# Side-chain swaps in a minibinder for a DinB-like protein

The surface this binder covers is mostly helical, with a stretch of hydrophobic and aromatic side chains bordered by charged residues and loops. It belongs to a DinB-like domain-containing protein from Bacillales.

Target sequence: MIELIQYVIEDMNKQLERIEKSLSLLNDELVWTKTKDSMNSIGSLCLHLAGNEYQNFVSAIGNRPFIRERTREFTTDGGIPKEELISLLRNTRSQSEAVLSAVSMDDLSREVIIRYGQEDWNRMYRSAAIAGETYDTRTIGRLIVQVSAHYGYHAGQIVLLAKMLQDTDEHVSGQYH

The starting design is a 68-residue minibinder that meets the target through its first helix, the following loop and its third helix.

Starting sequence: GEMRELLEKLLELMNVDDDDIDAQALSDAFIDIRRAIKRGLASELSEEEKQDFANAMSYFMNEVLPKQ

The two are predicted to dock like this:
């Protein structure tokens, strides 16, 4: 495994550990709480992170078929316990590690295809697909950087949301004890 | 405090679909926090929060704003 890949995996594993710690501090109801109707729950962000990582690392780089249901990532309103969310994130990471461990320096400039479902494409670009195409291309190197950055971005959101939800719950509990 | 309110505002603006981001409002929220840090409110942030802020600002500038 080249050092760049080792560092990316180590960083993403540290971010996953931060997410796991945040989830451990919340009950399942808080994990699925939307602070405002316009905001995503922590549960939805976890589904989003797993879907994004699988689509880009396992499917695009690893050449595995995948039909991502991005709409369900944001419309799911519960019914998944936090331990199942943790399992999903860990299982996705395990598959990503297997794929990324085989990436060589020469592979970093190789282009891969990222495929989207028609509905997800239409939402992302607010239009129907042009000429029936619903895919992007990226070099493996750029994709690794973009997915790792995306993961850290949302991990920070999850950690901050968890702190805010925990603080609100503690204030209410403390007042009534 | 002021820093907590700034972070809550930032989070509200970040926690939407990429297609629904108000890029100007989000940029202003990042600037407000950076200015608060320069005024000496950095001590109100944990090291973890400082790192998450820096990472979020970098991601916004590099991956979100250019797509707007």
């Amino acid at each position: 495994m080249i050092e760049l890949i080792q560092y990316v995996i180590e960083d993403m594993n540290k971010q996953l550990e931060r997410i796991e710690k945040s989830l451990s501090l919340l009950n399942d109801e808080l994990v699925w709480t939307k602070t405002k109707d316009s905001m995503n729950s922590i549960g939805s962000l976890c589904l989003h992170l797993a879907g994004n990582e699988y689509q880009n690392f396992v499917s695009a780089i690893g050449n595995r078929p995948f039909i991502r249901e991005r709409t369900r990532e944001f419309t799911t309103d519960g019914g998944i316990p936090k331990e199942e969310l943790i399992s999903l994130l860990r299982n996705t990471r395990s598959q990503s590690e297997a794929v990324l461990s085989a990436v060589s320096m020469d592979d970093l400039s190789r282009e891969v295809i990222i495929r989207y479902g028609q509905e997800d494409w239409n939402r992302m670009y607010r239009s129907a697909a042009i000429a029936g195409e619903t895919y992007d291309t990226r070099t493996i190197g750029r994709l690794i950087v973009q997915v790792s950055a995306h993961y850290g971005y949302h991990a920070g959101q999850i950690v901050l949301l968890a702190k805010m939800l925990q603080d609100t719950d503690e204030h209410v509990s403390g007042q009534y004890h | 405090g002021e820093m907590r309110e700034l972070l809550e505002k930032l989070l509200e603006l970040m926690n939407v679909d990429d297609d629904d981001i108000d890029a100007q409002a989000l940029s202003d929220a990042f600037i407000d926090i950076r200015r608060a840090i320069k005024r000496g409110l950095a001590s109100e942030l944990s090291e973890e929060e400082k790192q998450d802020f820096a990472n979020a600002m970098s991601y916004f500038m590099n991956e979100v704003l250019p797509k707007q």

All structures and outcomes here are computed, and none has been checked by experiment. Each trial makes one or more swaps in the binder and is compared with the reference, the best design up to that point.

1. Is a variant with glycine in place of Ala56 and aspartate in place of Glu63 predicted to be better, worse or tied? On the third helix, Ala56 rests against the target's Tyr153, while Glu63 only grazes its Gln146. The prediction is far worse, and the model cannot place the binder reliably. Glycine removes a methyl group and tends to loosen helices, and aspartate also suits a helix less than glutamate does. Either swap could be responsible.

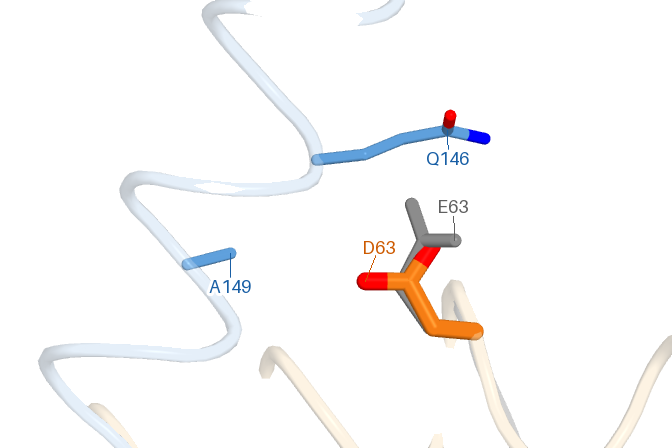
Aspartate in place of Glu63 near the target's Gln146 and Ala149, with the old side chain gray, the new one orange and target residues blue. Only one of the repeated predictions is pictured each time, with dashes for its possible hydrogen bonds; some don't hold up in repeat predictions, and the text doesn't count them.

2. Does aspartate in place of Glu8 make this a weaker binder? Glu8, on the first helix, lies against the target's Met164. Yes, it is predicted to be weaker. Asp8 still touches Met164 and keeps the same charge, so the contacts say little about why. A shorter side chain may cover the methionine less well or make the helix less stable.

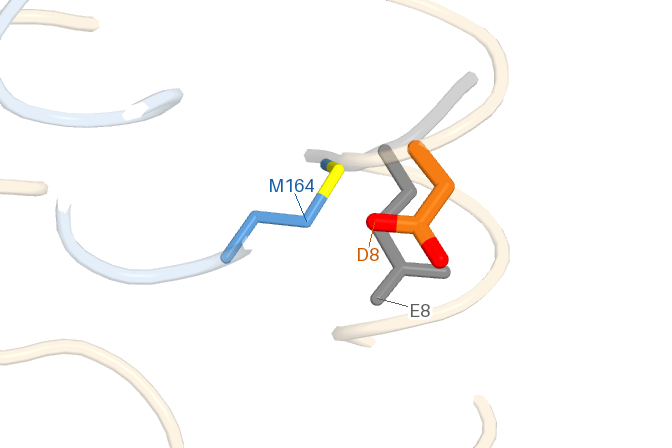
Aspartate in place of Glu8, beside the target's Met164.

3. Does asparagine in place of Asp17 weaken binding? Asp17 sits in the loop and forms a salt bridge with the target's Arg123. No, the model has it strengthening binding, and this variant becomes the reference. Asn17 gives up the salt bridge and settles against the target's Phe74. A neutral amide may suit that aromatic neighbor better, and it may also ease repulsion within a loop crowded with aspartates.

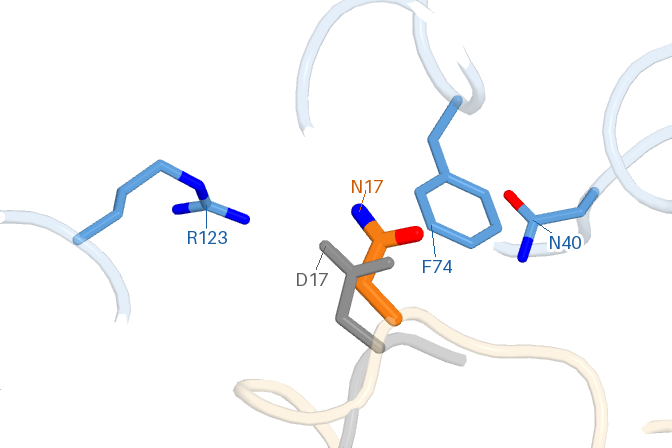
Asparagine in place of Asp17, with the target's Asn40, Phe74 and Arg123.

4. With leucine in place of Glu49, is the design expected to be better, worse or tied? Glu49, on the third helix, pairs with the target's Lys163. The computed result is far worse. Leu49 finds no lasting partner, and the binder's neighboring Glu48 loses its own bridge to Lys163. A bridge gained between the binder's Arg4 and the target's Asp167 does not compensate. The lysine appears to need acidic partners here.

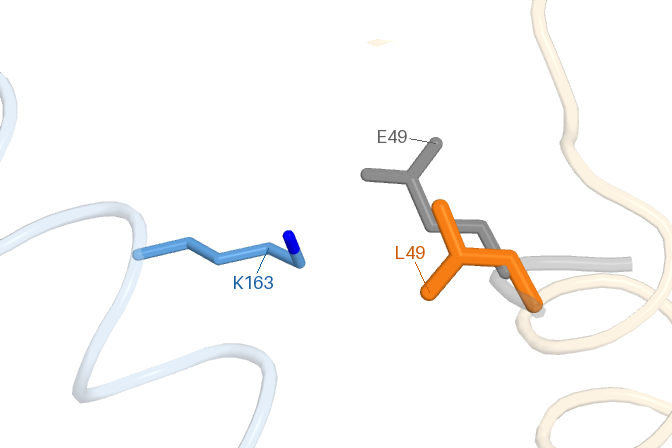
Leucine in place of Glu49, near the target's Lys163.

5. Do leucine in place of Ala56 and serine in place of Glu63 make a weaker binder? Ala56 touches the target's Tyr153, and Glu63 is just within reach of its Gln146. Yes, a much weaker one by prediction. The binder sits differently, with Leu56 against the target's Gly156 and Leu160, and Ser63 against its Ala149. New hydrogen bonds appear, but the binder's Glu48 parts from the target's Arg18, and the binder's Asp18 from the target's Arg70. The shift may cost more than it gains, though neither swap can be singled out.

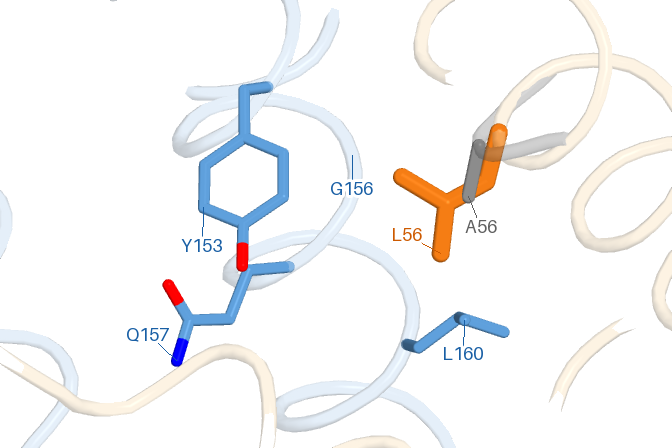
Leucine in place of Ala56 among the target's Tyr153, Gly156, Gln157 and Leu160, with the old binder laid onto the new pose.

6. Do glycine in place of Glu48 and lysine in place of Tyr59 weaken binding? Both are on the third helix, where Glu48 bridges to the target's Arg18 and Lys163, and Tyr59 lies against its Ala149, His150 and Tyr153. Yes, predicted binding falls sharply, and no dependable arrangement of the complex emerges. The variant loses an acid between basic residues and an aromatic ring at once, and either loss might be enough.

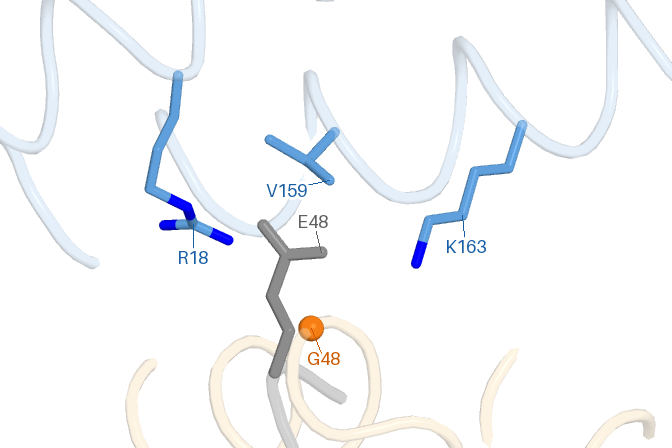
Glycine in place of Glu48 near the target's Arg18, Val159 and Lys163, with the variant laid onto the earlier design's pose.

7. Is methionine in place of Leu7, together with leucine in place of Glu49, modelled as better, worse or tied? Leu7, on the first helix, brushes the target's Leu160 and Met164, while Glu49 pairs with its Lys163. It comes out far worse. Met7 nestles against Leu160, but Leu49 again has no stable partner, and the binder's Glu48 again loses Lys163. Since Leu49 alone did similar damage, it is the likely cause, and the worth of Met7 remains open.

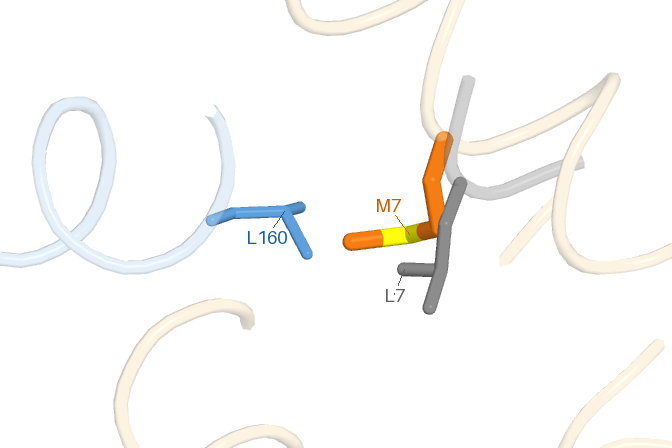
Methionine in place of Leu7, beside the target's Leu160.

8. Do methionine in place of Leu11 and isoleucine in place of Leu26 make a weaker binder? Leu11, on the first helix, is surrounded by the target's Met39, Gln157, Leu160, Leu161 and Met164. Leu26, on the second, only skims its Tyr153. Yes, the variant is predicted to be much weaker. Met11 retains only Gln157 and Leu160, Ile26 has no consistent target contact, and the binder's Asn17 leaves the target's Phe74. A poorer fit at position 11 is plausible, but Ile26 could also disturb the binder's fold.

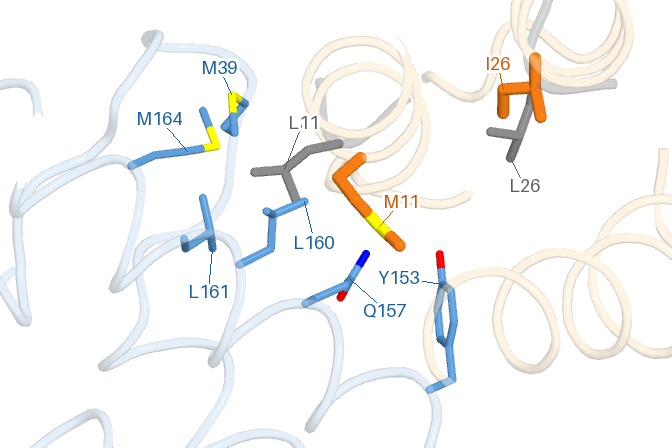
Methionine in place of Leu11 and isoleucine in place of Leu26, with the target's Met39, Tyr153, Gln157, Leu160, Leu161 and Met164.

9. Does histidine in place of Asp52 weaken binding? Asp52, on the third helix, forms a salt bridge with the target's Arg18 and lies close against its Gly156. Yes, greatly in the model, which no longer settles on a trustworthy complex. Histidine is bulkier and lacks the negative charge, so it probably fails to pair with the arginine and may also crowd the target's helix.

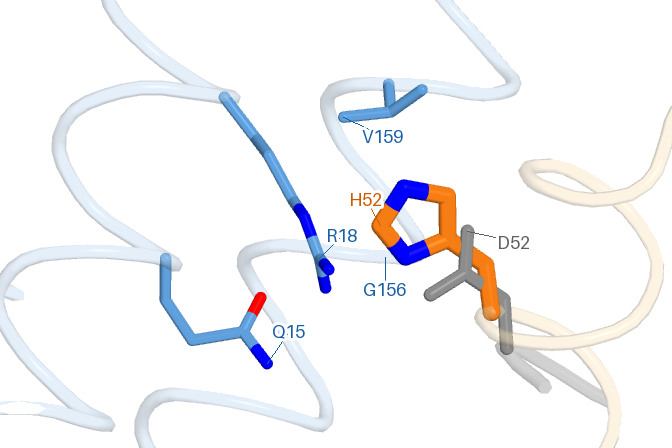
Histidine in place of Asp52, with the target's Gln15, Arg18, Gly156 and Val159.

10. Is a variant with tyrosine in place of Glu8 and phenylalanine in place of Ala56 predicted to be better, worse or tied? Glu8 touches the target's Met164, and Ala56 its Tyr153. It is better, and becomes the reference with Asn17 retained. Tyr8 covers the target's Leu160 and Met164 and hydrogen-bonds to its Asp167. Phe56 keeps Tyr153 and extends over the target's Gly156 and Gln157. The binder's Asp19 also gains a bridge to the target's Arg126. Both rings plausibly bury more of the target's helix, but their separate contributions are unknown.

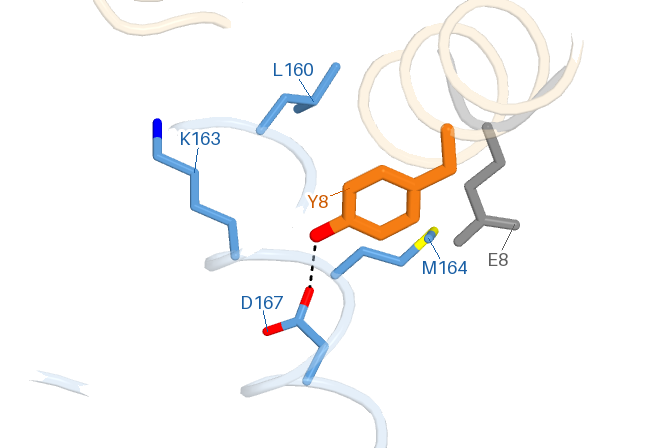
Tyrosine in place of Glu8, with the target's Leu160, Lys163, Met164 and Asp167.

11. Does tyrosine in place of Asp19 make this a weaker binder? In the reference, this loop aspartate pairs with the target's Arg126. No, predicted binding is about the same, and the reference keeps Asp19. Tyr19 leans on the target's Arg123 instead, and the binder's Asn15 gains a hydrogen bond to the target's Asn40. These contacts may roughly offset the lost salt bridge.

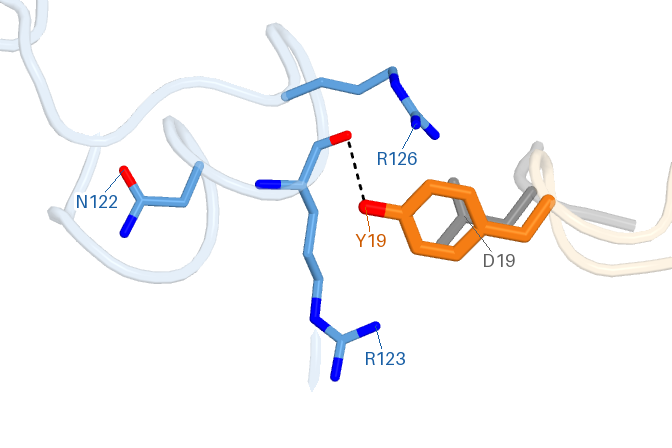
Tyrosine in place of Asp19, with the target's Asn122, Arg123 and Arg126.

12. Does leucine in place of Tyr59 weaken binding? Tyr59 fits against the target's Ala149, His150 and Tyr153. Yes, the predicted loss is large, and the binder's placement becomes uncertain. Leucine is hydrophobic but lacks tyrosine's flat ring, reach and hydroxyl group. This site seems to ask for a particular shape as well as a nonpolar surface.

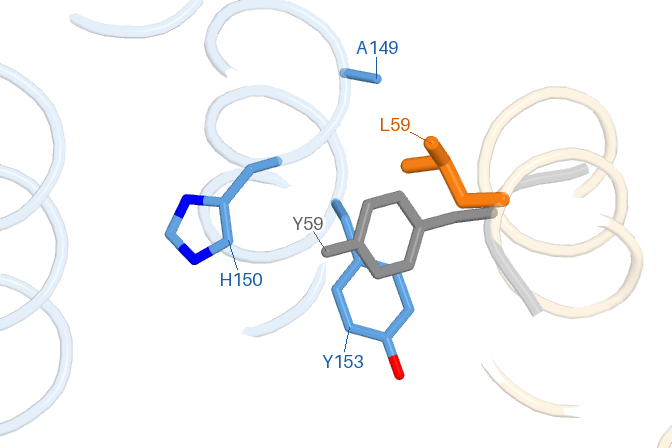
Leucine in place of Tyr59 by the target's Ala149, His150 and Tyr153, with the variant laid onto the earlier design's pose.

13. With glutamate in place of Leu11, is the design expected to be better, worse or tied? Leu11 now contacts the target's Gln157, Leu160, Leu161 and Met164. The computed outcome is worse. Glu11 stays against the leucines and the methionine but loses Gln157. Its carbon chain can preserve some packing, while its charge is probably costly among such nonpolar neighbors.

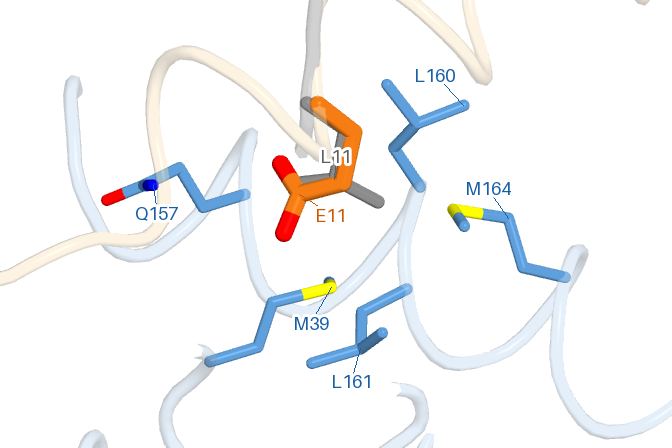
Glutamate in place of Leu11, with the target's Met39, Gln157, Leu160, Leu161 and Met164.

14. Does phenylalanine in place of Leu11 make this a weaker binder? The leucine occupies the same hollow, lined by the target's Gln157, Leu160, Leu161 and Met164. Yes, a far weaker one in the prediction. Phe11 keeps all these neighbors and adds the target's Met39, although the binder's Asp19 loses the target's Arg126. The contacts do not readily explain so large a drop. The ring may be too bulky to fit without strain.

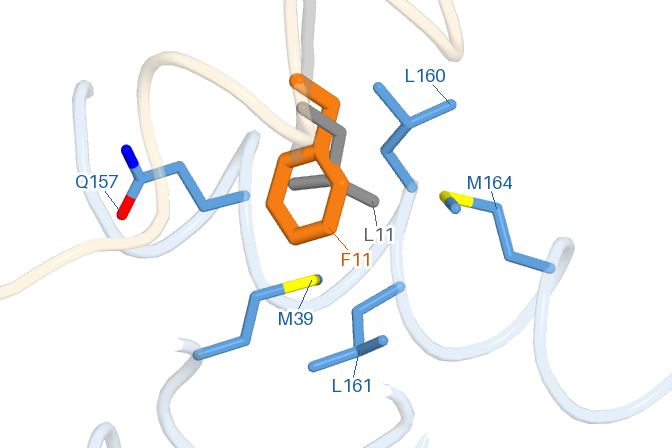
Phenylalanine in place of Leu11, with the target's Met39, Gln157, Leu160, Leu161 and Met164.

15. Do lysine in place of Leu7 and proline in place of Tyr8 weaken binding? Both old residues lie on the target's Leu160, and Tyr8 also reaches its Met164 and hydrogen-bonds to its Asp167. Yes, modelled binding drops steeply, leaving no credible placement for the binder. Proline removes the ring and tends to break a helix, while lysine brings charge to a hydrophobic patch. Either could explain the result.

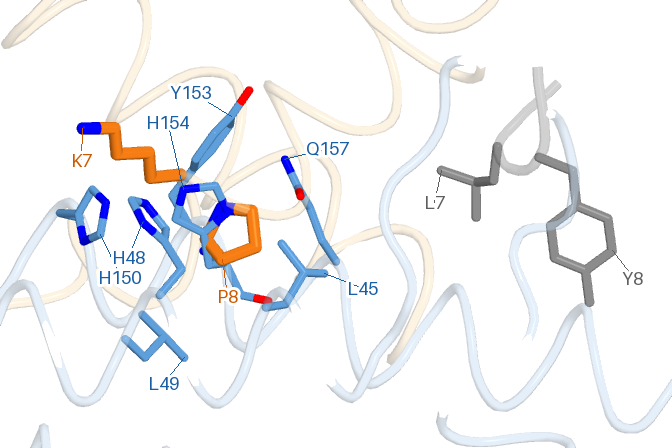
Proline in place of Tyr8 and lysine in place of Leu7, laid onto the earlier design's pose, with target residues including Leu45, His150, Tyr153 and Gln157.

16. Is isoleucine in place of Asp19, together with tryptophan in place of Tyr59, predicted to be better, worse or tied? Asp19 bridges to the target's Arg126, and Tyr59 meets its Ala149, His150 and Tyr153. The variant is far worse. The binder shifts, Ile19 holds no regular contact, and Trp59 keeps Ala149 and Tyr153 but loses His150. Because position 19 tolerated tyrosine, the larger ring at 59 is the likelier cause, though Ile19 is not tested alone.

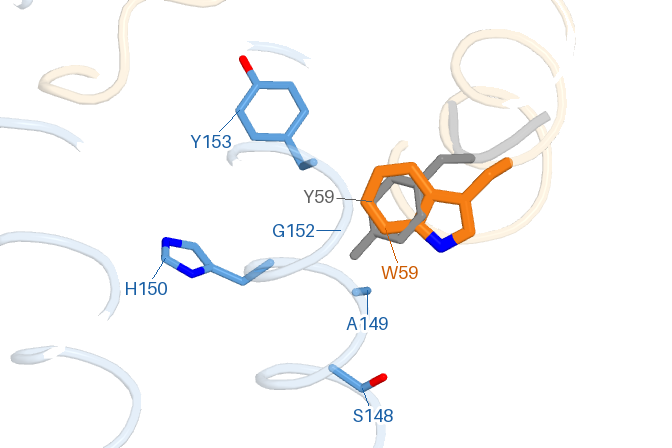
Tryptophan in place of Tyr59 near the target's Ala149, His150 and Tyr153, with the old binder laid onto the new pose.

The best design overall is the reference from trial 10, carrying Tyr8, Asn17 and Phe56. It is predicted to be far better than the start, and its interface is modelled with confidence.

Final sequence: GEMRELLYKLLELMNVNDDDIDAQALSDAFIDIRRAIKRGLASELSEEEKQDFANFMSYFMNEVLPKQ

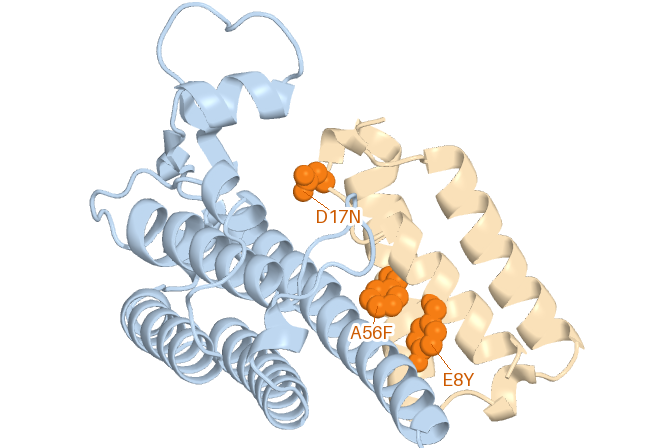
The whole final complex, with the target pale blue, the binder pale orange and the side chains that differ from the start as orange spheres.

The predictions favor close-fitting cover of the target helix running from Ala149 to Asp167. On the binder, that means leucine at position 11, against the target's Leu160, Leu161 and Met164, and tyrosine at 59, against its Ala149, His150 and Tyr153. Tyrosine at 8 and phenylalanine at 56 are favored as a pair. Beside this core, the predictions favor acids at binder positions 48, 49 and 52, facing the target's Arg18 and Lys163, with the most direct evidence at 49 and 52.

The binder's loop appears more forgiving. Neutral asparagine is preferred to aspartate at 17, although its contact with the target's Phe74 is not evident in the final model, and 19 accepts aspartate or tyrosine.

The predictions argue against removing the third helix's interface acids, putting charge or extra bulk at 11, shortening the side chain at 8, or exchanging Tyr59 for leucine. Glycine and proline in the contact helices also look risky, though they appear only alongside other swaps.